The target is an XRE family transcriptional regulator from Breznakia: MKKYTKHHKTTELESILKHSSQDNLKDIVDQLEEITFIEYFELLLVKYKAKKSDVIANTLLDRTYAYQILQGKKLGGKDKIIQFSLGIHCTLDECNKLLQLTNNGKLYAKHKRDAVLIHAIEKKLNVFETNNLLYDYDMDLLE

The starting binder is a nanobody (VHH) of 113 residues: QVQLQESGGGLVQAGGSLRLSCAASGNSISGKIVGWYRQAPGKEREFVAAISSGGRTLYADSVKGRFTISRDNAKNTVYLQMNSLKPEDTAVYYCASEGLDYWGQGTQVTVSS

Computed backbone of the complex, before any changes:
């Protein structure tokens, strides 16, 4: 039995899907396992030995609203997810996975503001430092 | 208050296998995320693997494909199956539950070449 979601990178799965027959597609779809935003974020908390409360305290978000996002009670927009990513100091790939799991677009290096955000994530800047950088480039701040 | 006890370490030849156990007492871990970490002499403690309450897993790149984390909620225990062991895997291995800031004594794994 194959475990497509657990055992394949996204690009590998895309290649398999491109070459699938209709008969094989049902087997692939039936075996896909989907991680949720909440599950993935909680695994990252363990990876980074972080408390949810500390990550939230590292953002500019209202505390109640931030907890609601991390509990699945509210859907977080792109800038909110970026703030959680900066607050936990995760990698760019982890930030982009969090963005995908919340139906937001990945950070794209050819978009000017996204380029600044990619740099901030890679340099492990906090939200305050990131906003200083955005301000220096006359860009919208994280809120 | 949950308390975690690591076991299953030992001396093994390169290419060998070991299975570590993280047994919990005091409270159930069935709703908790559990992680394995390791610390080699002179190095900082590093993440190895984690398992969510729903059975989703995350692995460090250095162990992916060789190590498997699993849980048995009926036994209140999390396991780390370590295959294809390398001398670089030599370390004290620790388990921890989500949000906890304590560490147990760990279990020593030594991989000889």
């Amino acid at each position: 039995m194959k475990k497509y979601t657990k055992h394949h990178k996204t690009t590998e799965l895309e290649s398999i899907l491109k070459h699938s027959s209709q008969d094989n597609l049902k087997d692939i779809v039936d075996q896909l396992e989907e991680i949720t935003f909440i599950e993935y974020f909680e695994l990252l908390l363990v990876k980074y030995k972080a408390k949810k409360s500390d990550v939230i305290a590292n953002t500019l978000l209202d505390r109640t609203y931030a907890y609601q996002i991390l509990q699945g009670k509210k859907l977080g927009g792109k800038d909110k997810i970026i703030q959680f990513s900066l607050g936990i100091h995760c990698t760019l790939d982890e930030c982009n996975k969090l963005l995908q799991l919340t139906n937001n677009g990945k950070l794209y290096a050819k978009h000017k503001r996204d380029a600044v955000l990619i740099h901030a994530i890679e340099k492990k800047l906090n939200v305050f430092e990131t906003n200083n950088l955005l301000y220096d480039y006359d860009m919208d701040l994280l809120e | 208050q949950v308390q975690l006890q690591e076991s299953g370490g030992g001396l093994v030849q390169a290419g060998g296998s070991l299975r570590l156990s993280c047994a919990a007492s005091g409270n159930s871990i069935s709703g908790k995320i559990v992680g394995w970490y390791r610390q080699a002499p002179g190095k900082e403690r590093e993440f190895v693997a984690a398992i969510s309450s729903g059975g989703r897993t995350l692995y460090a790149d250095s162990v992916k494909g060789r190590f498997t984390i699993s849980r048995d909620n009926a036994k209140n225990t999390v396991y780390l199956q370590m295959n294809s062991l390398k001398p670089e895997d030599t370390a004290v291995y620790y388990c921890a539950s989500e949000g906890l800031d304590y560490w147990g004594q760990g279990t020593q794994v030594t991989v000889s070449s």

The site comprises target helix residues E39, Y40, E42, L43, L44, V46 and K47, and target loop residues K6, H7, E33, E34, I35, K49 and K51. Numbering runs sequentially along each chain and follows no antibody scheme. All structures and binding effects described here are computed, not measured.

In the starting model, CDR2 residues A50, S52, R56 and L58 cover a stretch of the target from E34 to K47, and CDR1 residue I33 rests on target E42 and V46. Framework residues Y37, F47 and W103, together with L100 of CDR3, engage target V46, K47 and K49. Each design is compared with its parent, the best design up to that point.

The first design combines A to L at position 50 with I to W at position 51, and predicted binding is greatly weakened relative to the parent. Binder A50 lies against target V46, while I51 only grazes target L43. The variant cannot be placed reliably on the target. Crowding is a plausible cause, but this design does not separate the two substitutions.

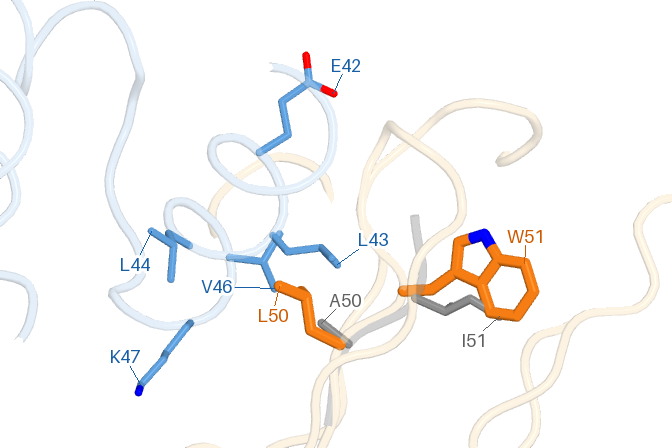
A to L at position 50 and I to W at position 51 are overlaid on the parent's pose, with old side chains gray, new ones orange and target residues, including L43 and V46, blue. Throughout, dashed lines are the polar contacts of just the one model drawn; the text counts only contacts that most of the models share.

With R to I at position 56, predicted affinity stays about where it was. The arginine forms a salt bridge with target E39, bonds to the backbone of E34 and contacts I35. Isoleucine instead rests against target K6, I35 and L43, suggesting that nonpolar contact can make up for the lost polar interactions. The parent is kept.

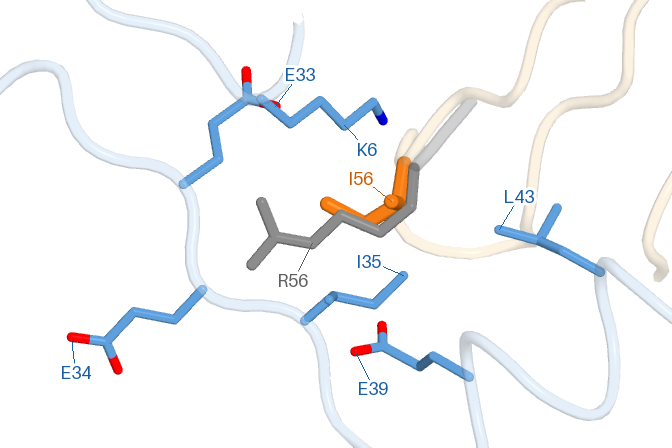
R to I at position 56 is shown with target K6, E34, I35, E39 and L43.

The design with S to K at position 53 and G to N at position 54 is predicted to be an improved binder. Position 53 makes no persistent target contact before or after. Binder G54 only brushes target E39, whereas N54 hydrogen-bonds to it. That bond is a likely contributor, although neither substitution is tested alone. Both are carried forward.

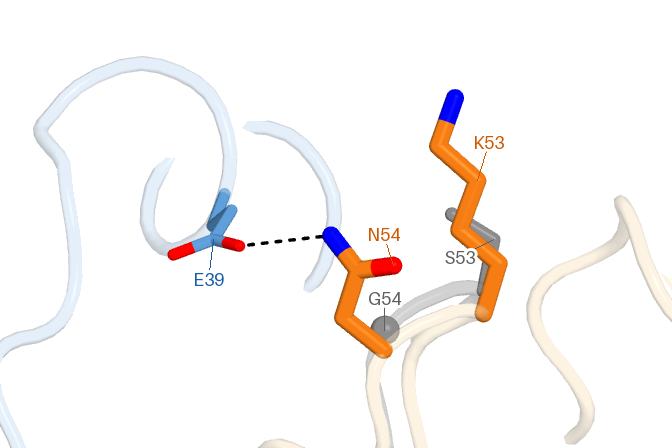
S to K at position 53 and G to N at position 54 are shown with target E39.

I to V at position 51 leaves predicted binding essentially unchanged relative to the parent. Both side chains have only marginal contact with target L43, so removing a carbon apparently costs the interface little. I51 stays.

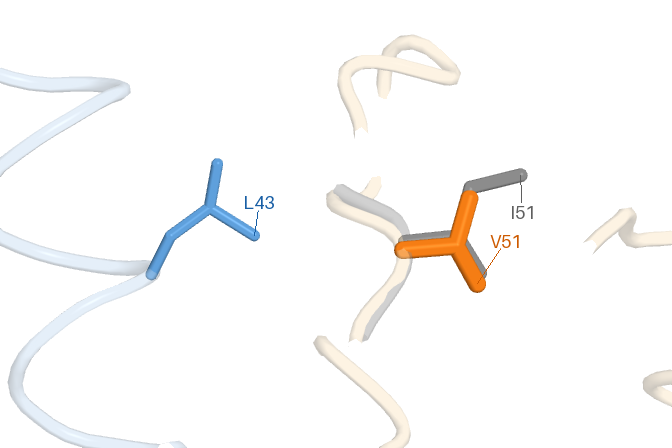
I to V at position 51 is shown with target L43.

With R to Y at position 56, predicted affinity rises. Tyrosine gives up the salt bridge to target E39 but keeps the hydrogen bond to the E34 backbone, adds one to E33, and lies against K6, E34, I35 and E39. Nearby, binder S52 gains contact with target E39, and the backbone of binder N54 bonds to target K6 and E39. A ring bearing a hydroxyl seems to suit this mixed surface by supplying both packing and hydrogen bonding. Y56 is carried forward.

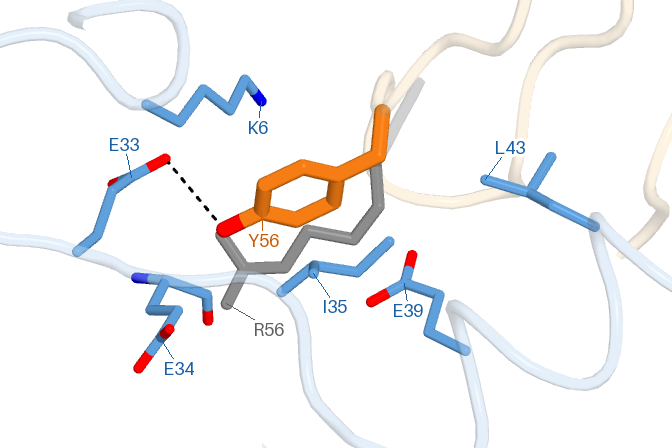
R to Y at position 56 is shown with target K6, E33, E34, I35 and E39.

The design with I to F at position 33 is modelled as a roughly equivalent binder. Isoleucine contacts target E42 and V46, and phenylalanine extends this to E39 and L43. Elsewhere, binder Y56 gains packing against target E33, binder L100 recovers a backbone hydrogen bond to target K49 seen in the starting model, and binder E98 approaches the like-charged target E42. The wider contact brings no clear benefit, and the substitution is dropped.

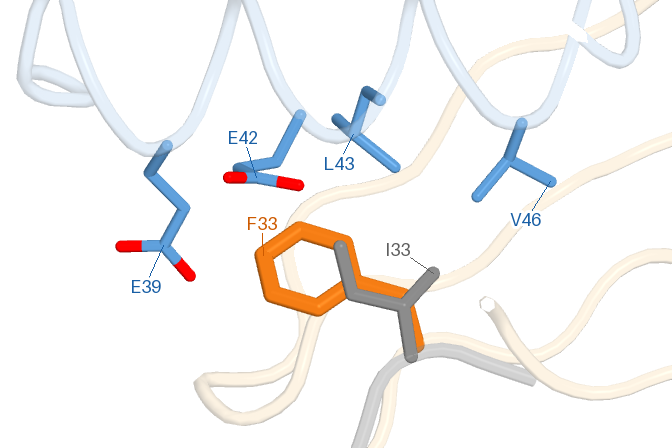
I to F at position 33 is shown with target E39, E42, L43 and V46.

I to A at position 33 improves predicted binding relative to the parent. Alanine hardly reaches target E42 and V46, against which isoleucine rests. The L100 backbone bond and the approach of binder E98 to target E42 appear again, but both also accompany phenylalanine, so the contacts do not explain the gain. A small residue may let the binder settle more easily against the helix. A33 is carried forward.

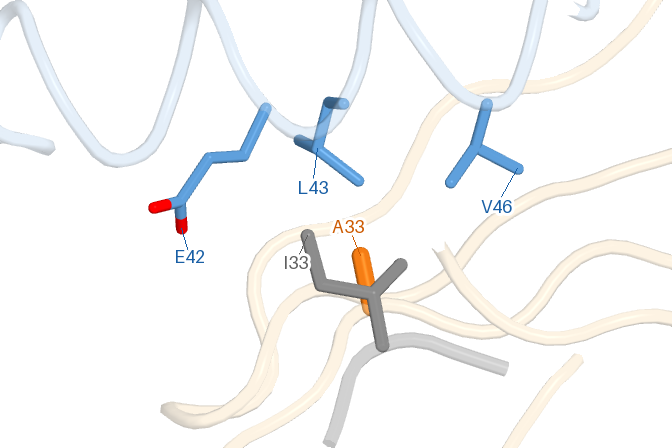
I to A at position 33 is shown with target E42, L43 and V46.

With A to Y at position 50 and T to R at position 57, predicted affinity falls sharply. In the parent, A50 meets target V46 and T57 has no lasting target contact. No dependable complex emerges for the variant. A large residue at position 50 is again suspect, though the arginine may contribute. Neither substitution is kept.

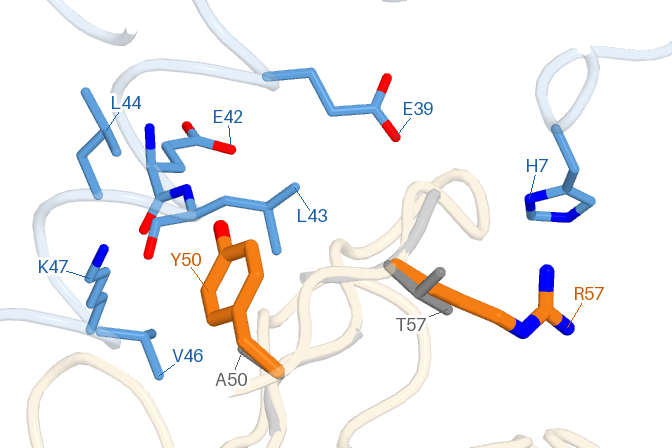
A to Y at position 50 and T to R at position 57 are overlaid on the parent's pose near target H7, E39, L43 and V46.

The design with S to Y at position 52 is predicted to be a severely impaired binder. In the parent, S52 hydrogen-bonds to target E39 and lies against E39 and L43. Tyrosine contacts both and reaches target E42, but the hydrogen bond disappears, and binder N54 loses its backbone bond and packing with E39. The ring appears to disrupt the polar arrangement around this glutamate, and S52 is retained.

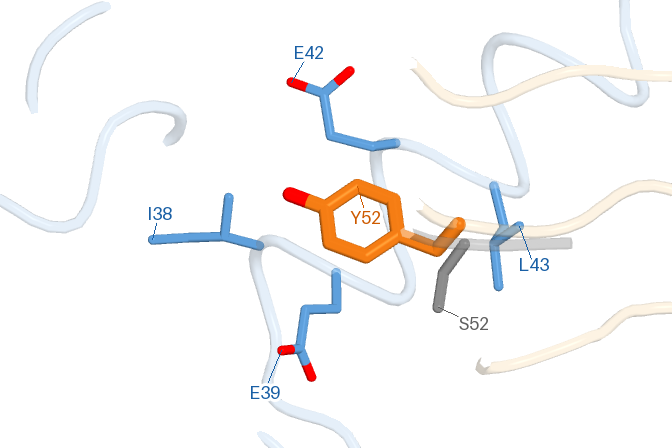
S to Y at position 52 is shown with target I38, E39, E42 and L43.

S to F at position 52 greatly weakens predicted binding relative to the parent. Phenylalanine has no hydroxyl to replace the serine's bond to target E39, and the model finds no convincing bound position. Together with the tyrosine result, this suggests that an aromatic ring is too large here. The parent stands.

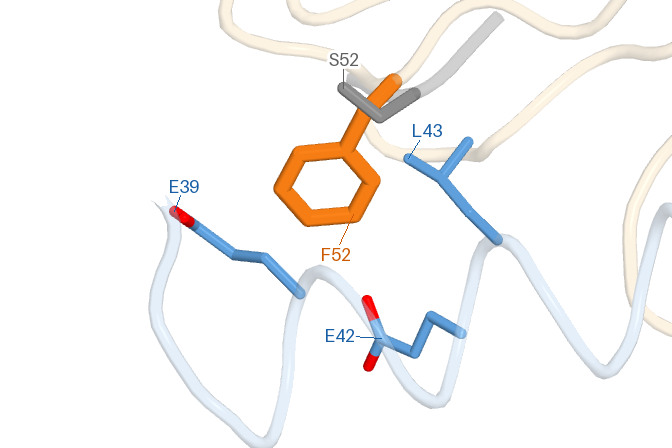
S to F at position 52 is shown with target E39, E42 and L43.

With A to F at position 50 and Y to M at position 56, predicted affinity drops steeply. In this parent, A50 meets target V46, while Y56 contacts target K6, E34, I35 and E39 and now bonds to the I35 backbone. The variant's placement is too uncertain to assign contacts. Added bulk at position 50, loss of the tyrosine or both could be responsible, and the design is set aside.

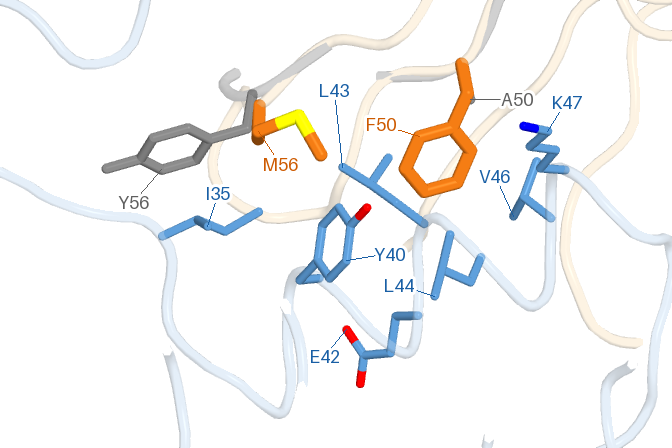
A to F at position 50 and Y to M at position 56 are overlaid on the parent's pose near target I35, Y40, L43 and V46.

The design with S to N at position 52 is computed to be an impaired binder. Asparagine keeps contact with target L43 but not with E39. Binder N54 also loses its backbone bond and packing with E39, and binder Y56 loses contact with target E34, although A33 gains contact with target E42. The penalty is milder than with the aromatic residues, yet even this modest polar side chain seems a poorer fit than serine, which stays.

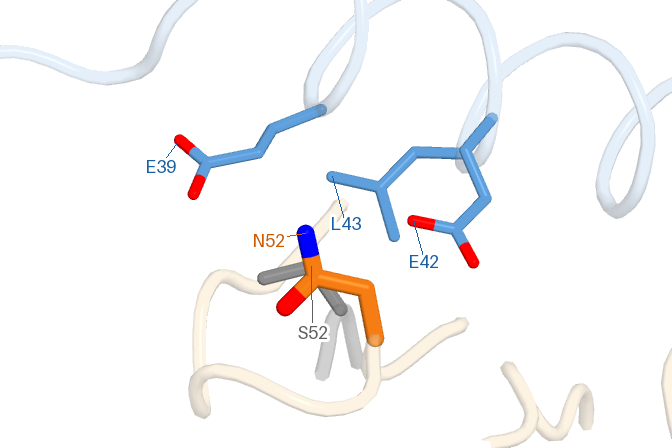
S to N at position 52 is shown with target E39, E42 and L43.

A to M at position 50, paired with I to W at position 51, leaves predicted binding much weaker than the parent's. The parent's A50 sits on target V46 and its I51 skims target L43, but the variant yields no trustworthy complex. Even flexible methionine may be too large, although the tryptophan confounds that reading. Both substitutions are discarded.

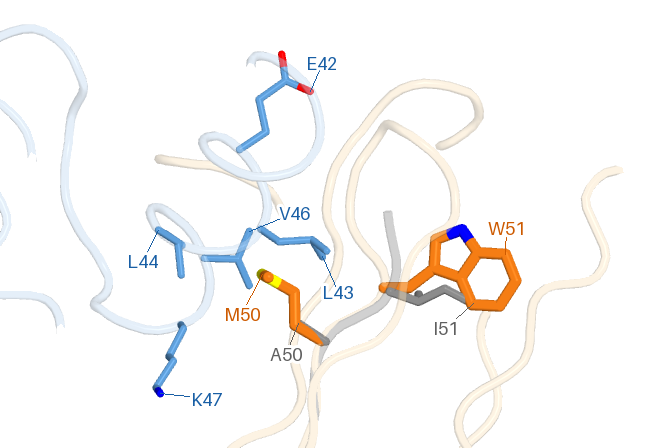
A to M at position 50 and I to W at position 51 are overlaid on the parent's pose near target L43, V46 and K47.

With E to G at position 98, predicted affinity holds roughly level. In CDR3, E98 touches target E42, bringing two negative charges together. Glycine removes that pairing and has only faint contact with target V46. Relief of repulsion may be offset by lost packing or a more flexible loop. E98 remains.

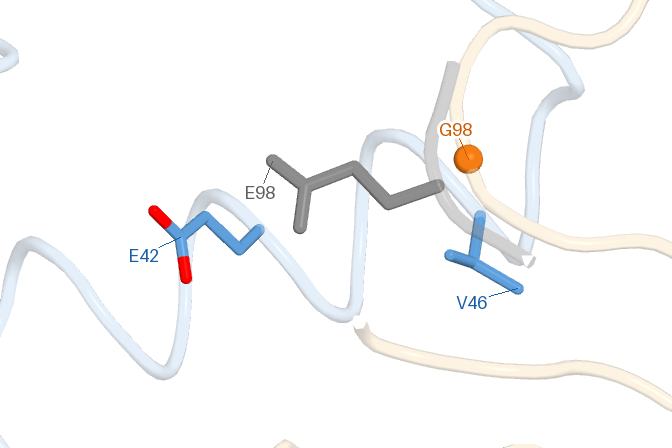
E to G at position 98 is shown with target E42 and V46.

The design with A to L at position 33 is predicted to be a poorer binder. Leucine presses against target E42, L43 and V46, a surface that alanine scarcely reaches. Binder R45 gains a backbone bond to target K49, and binder F47 gains contact with V46. However, binder L100 and W103 lose their interactions with K49, and binder D101 loses a salt bridge to target K51. These distant changes suggest that leucine shifts how the nanobody sits. A33 is kept.

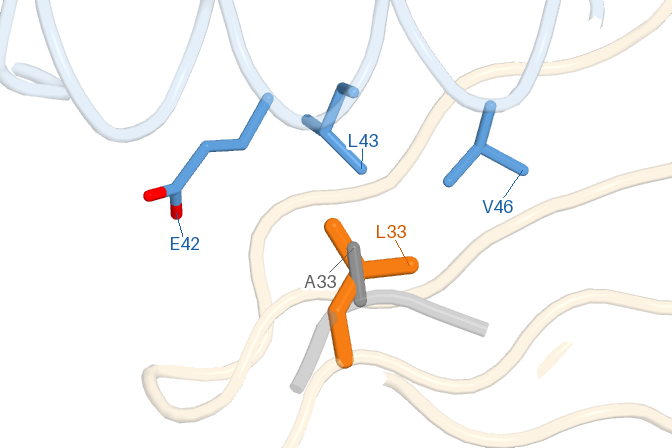
A to L at position 33 is shown with target E42, L43 and V46.

K to S at position 53, together with T to L at position 57, weakens predicted binding relative to the parent. Position 53 loses a glancing contact with target E39, and position 57 gains one with target L43. Between them, binder N54 loses its backbone bond to E39. An indirect effect on the shape of CDR2 is plausible but cannot be assigned to either substitution. The parent is retained.

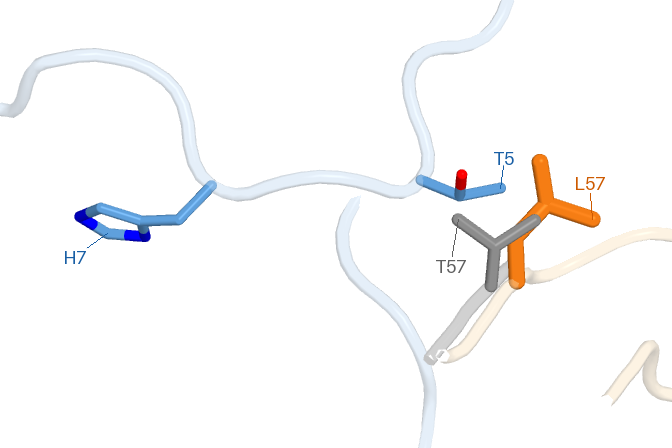
T to L at position 57 is shown with target T5 and H7.

With Y to V at position 56 and L to F at position 58, predicted affinity falls far below the parent's. Of the tyrosine's interactions, valine keeps only the packing against target I35. Position 58 retains contact with target K47 but exchanges L43 for L44 and E94, and binder N54 loses its backbone bonds to target K6 and E39. CDR2 appears to lose much of its hold, with each substitution's share unresolved. Neither is adopted.

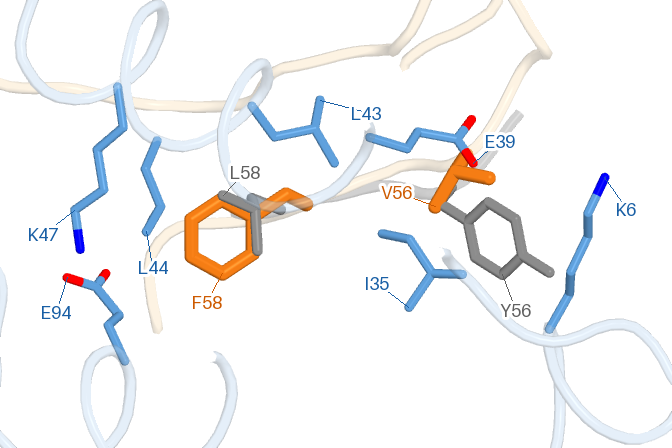
Y to V at position 56 and L to F at position 58 are shown with target K6, I35, E39, L43, L44, K47 and E94.

The design with A to I at position 50 is modelled as a strongly impaired binder. Isoleucine contacts target L43 as well as V46, binder Y56 gains contact with target Y40 and L43, and binder L58 also reaches Y40. Meanwhile, binder S52 loses its hydrogen bond and packing with target E39, and N54 loses its backbone bond to the same residue. This substitution isolates position 50 and suggests that extra bulk there displaces CDR2, consistent with every paired design that enlarges it. A50 stays.

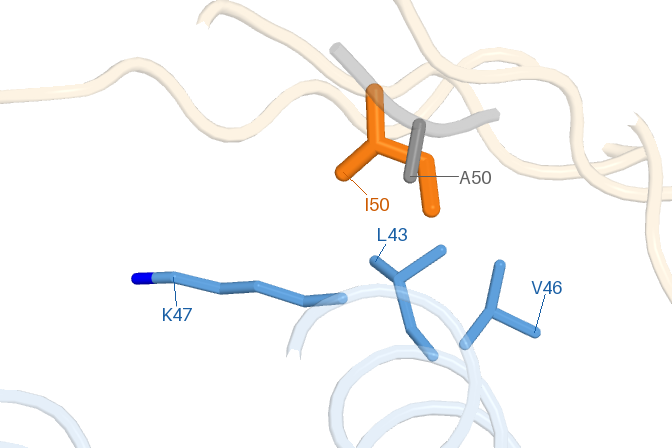
A to I at position 50 is shown with target L43, V46 and K47.

The best design overall carries I to A at position 33, S to K at position 53, G to N at position 54 and R to Y at position 56. It is predicted to bind far better than the starting nanobody, and its interface is modelled with confidence.

Its sequence is: QVQLQESGGGLVQAGGSLRLSCAASGNSISGKAVGWYRQAPGKEREFVAAISKNGYTLYADSVKGRFTISRDNAKNTVYLQMNSLKPEDTAVYYCASEGLDYWGQGTQVTVSS

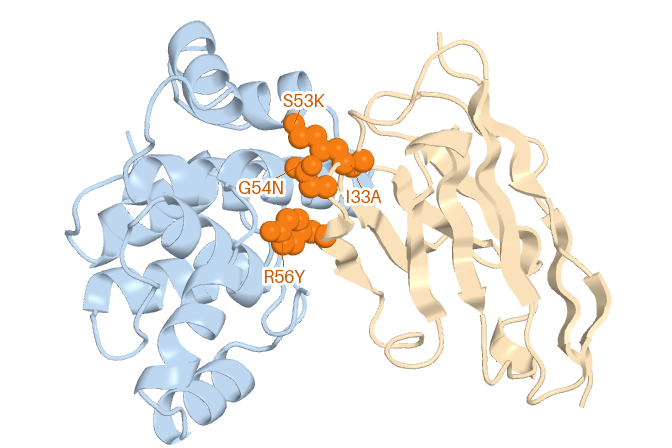
The whole final complex is shown with the target pale blue, the binder pale orange and the side chains that differ from the start as orange spheres.

For this target, the predictions favor a binder whose CDR2 surrounds target E39 with hydrogen bonds, using a small serine at position 52 and an asparagine at position 54, the latter introduced alongside K53. They favor tyrosine at position 56, where it both packs and hydrogen-bonds around target E34 and I35, and alanine at positions 33 and 50, facing the helix near target V46. Binder L58 and F47 supply nonpolar contact with target K47, and L58 also covers L43. Binder Y37, L100 and W103 hold target K49, and binder D101 pairs with target K51, although none of these supporting positions is varied alone.

The predictions argue against enlarging positions 50 or 52, restoring bulk at position 33, or replacing Y56 and L58 together with valine and phenylalanine. Added contact alone is a poor guide, since every design that loses the backbone bond from binder N54 to target E39 is predicted to bind more weakly, whatever it gains elsewhere.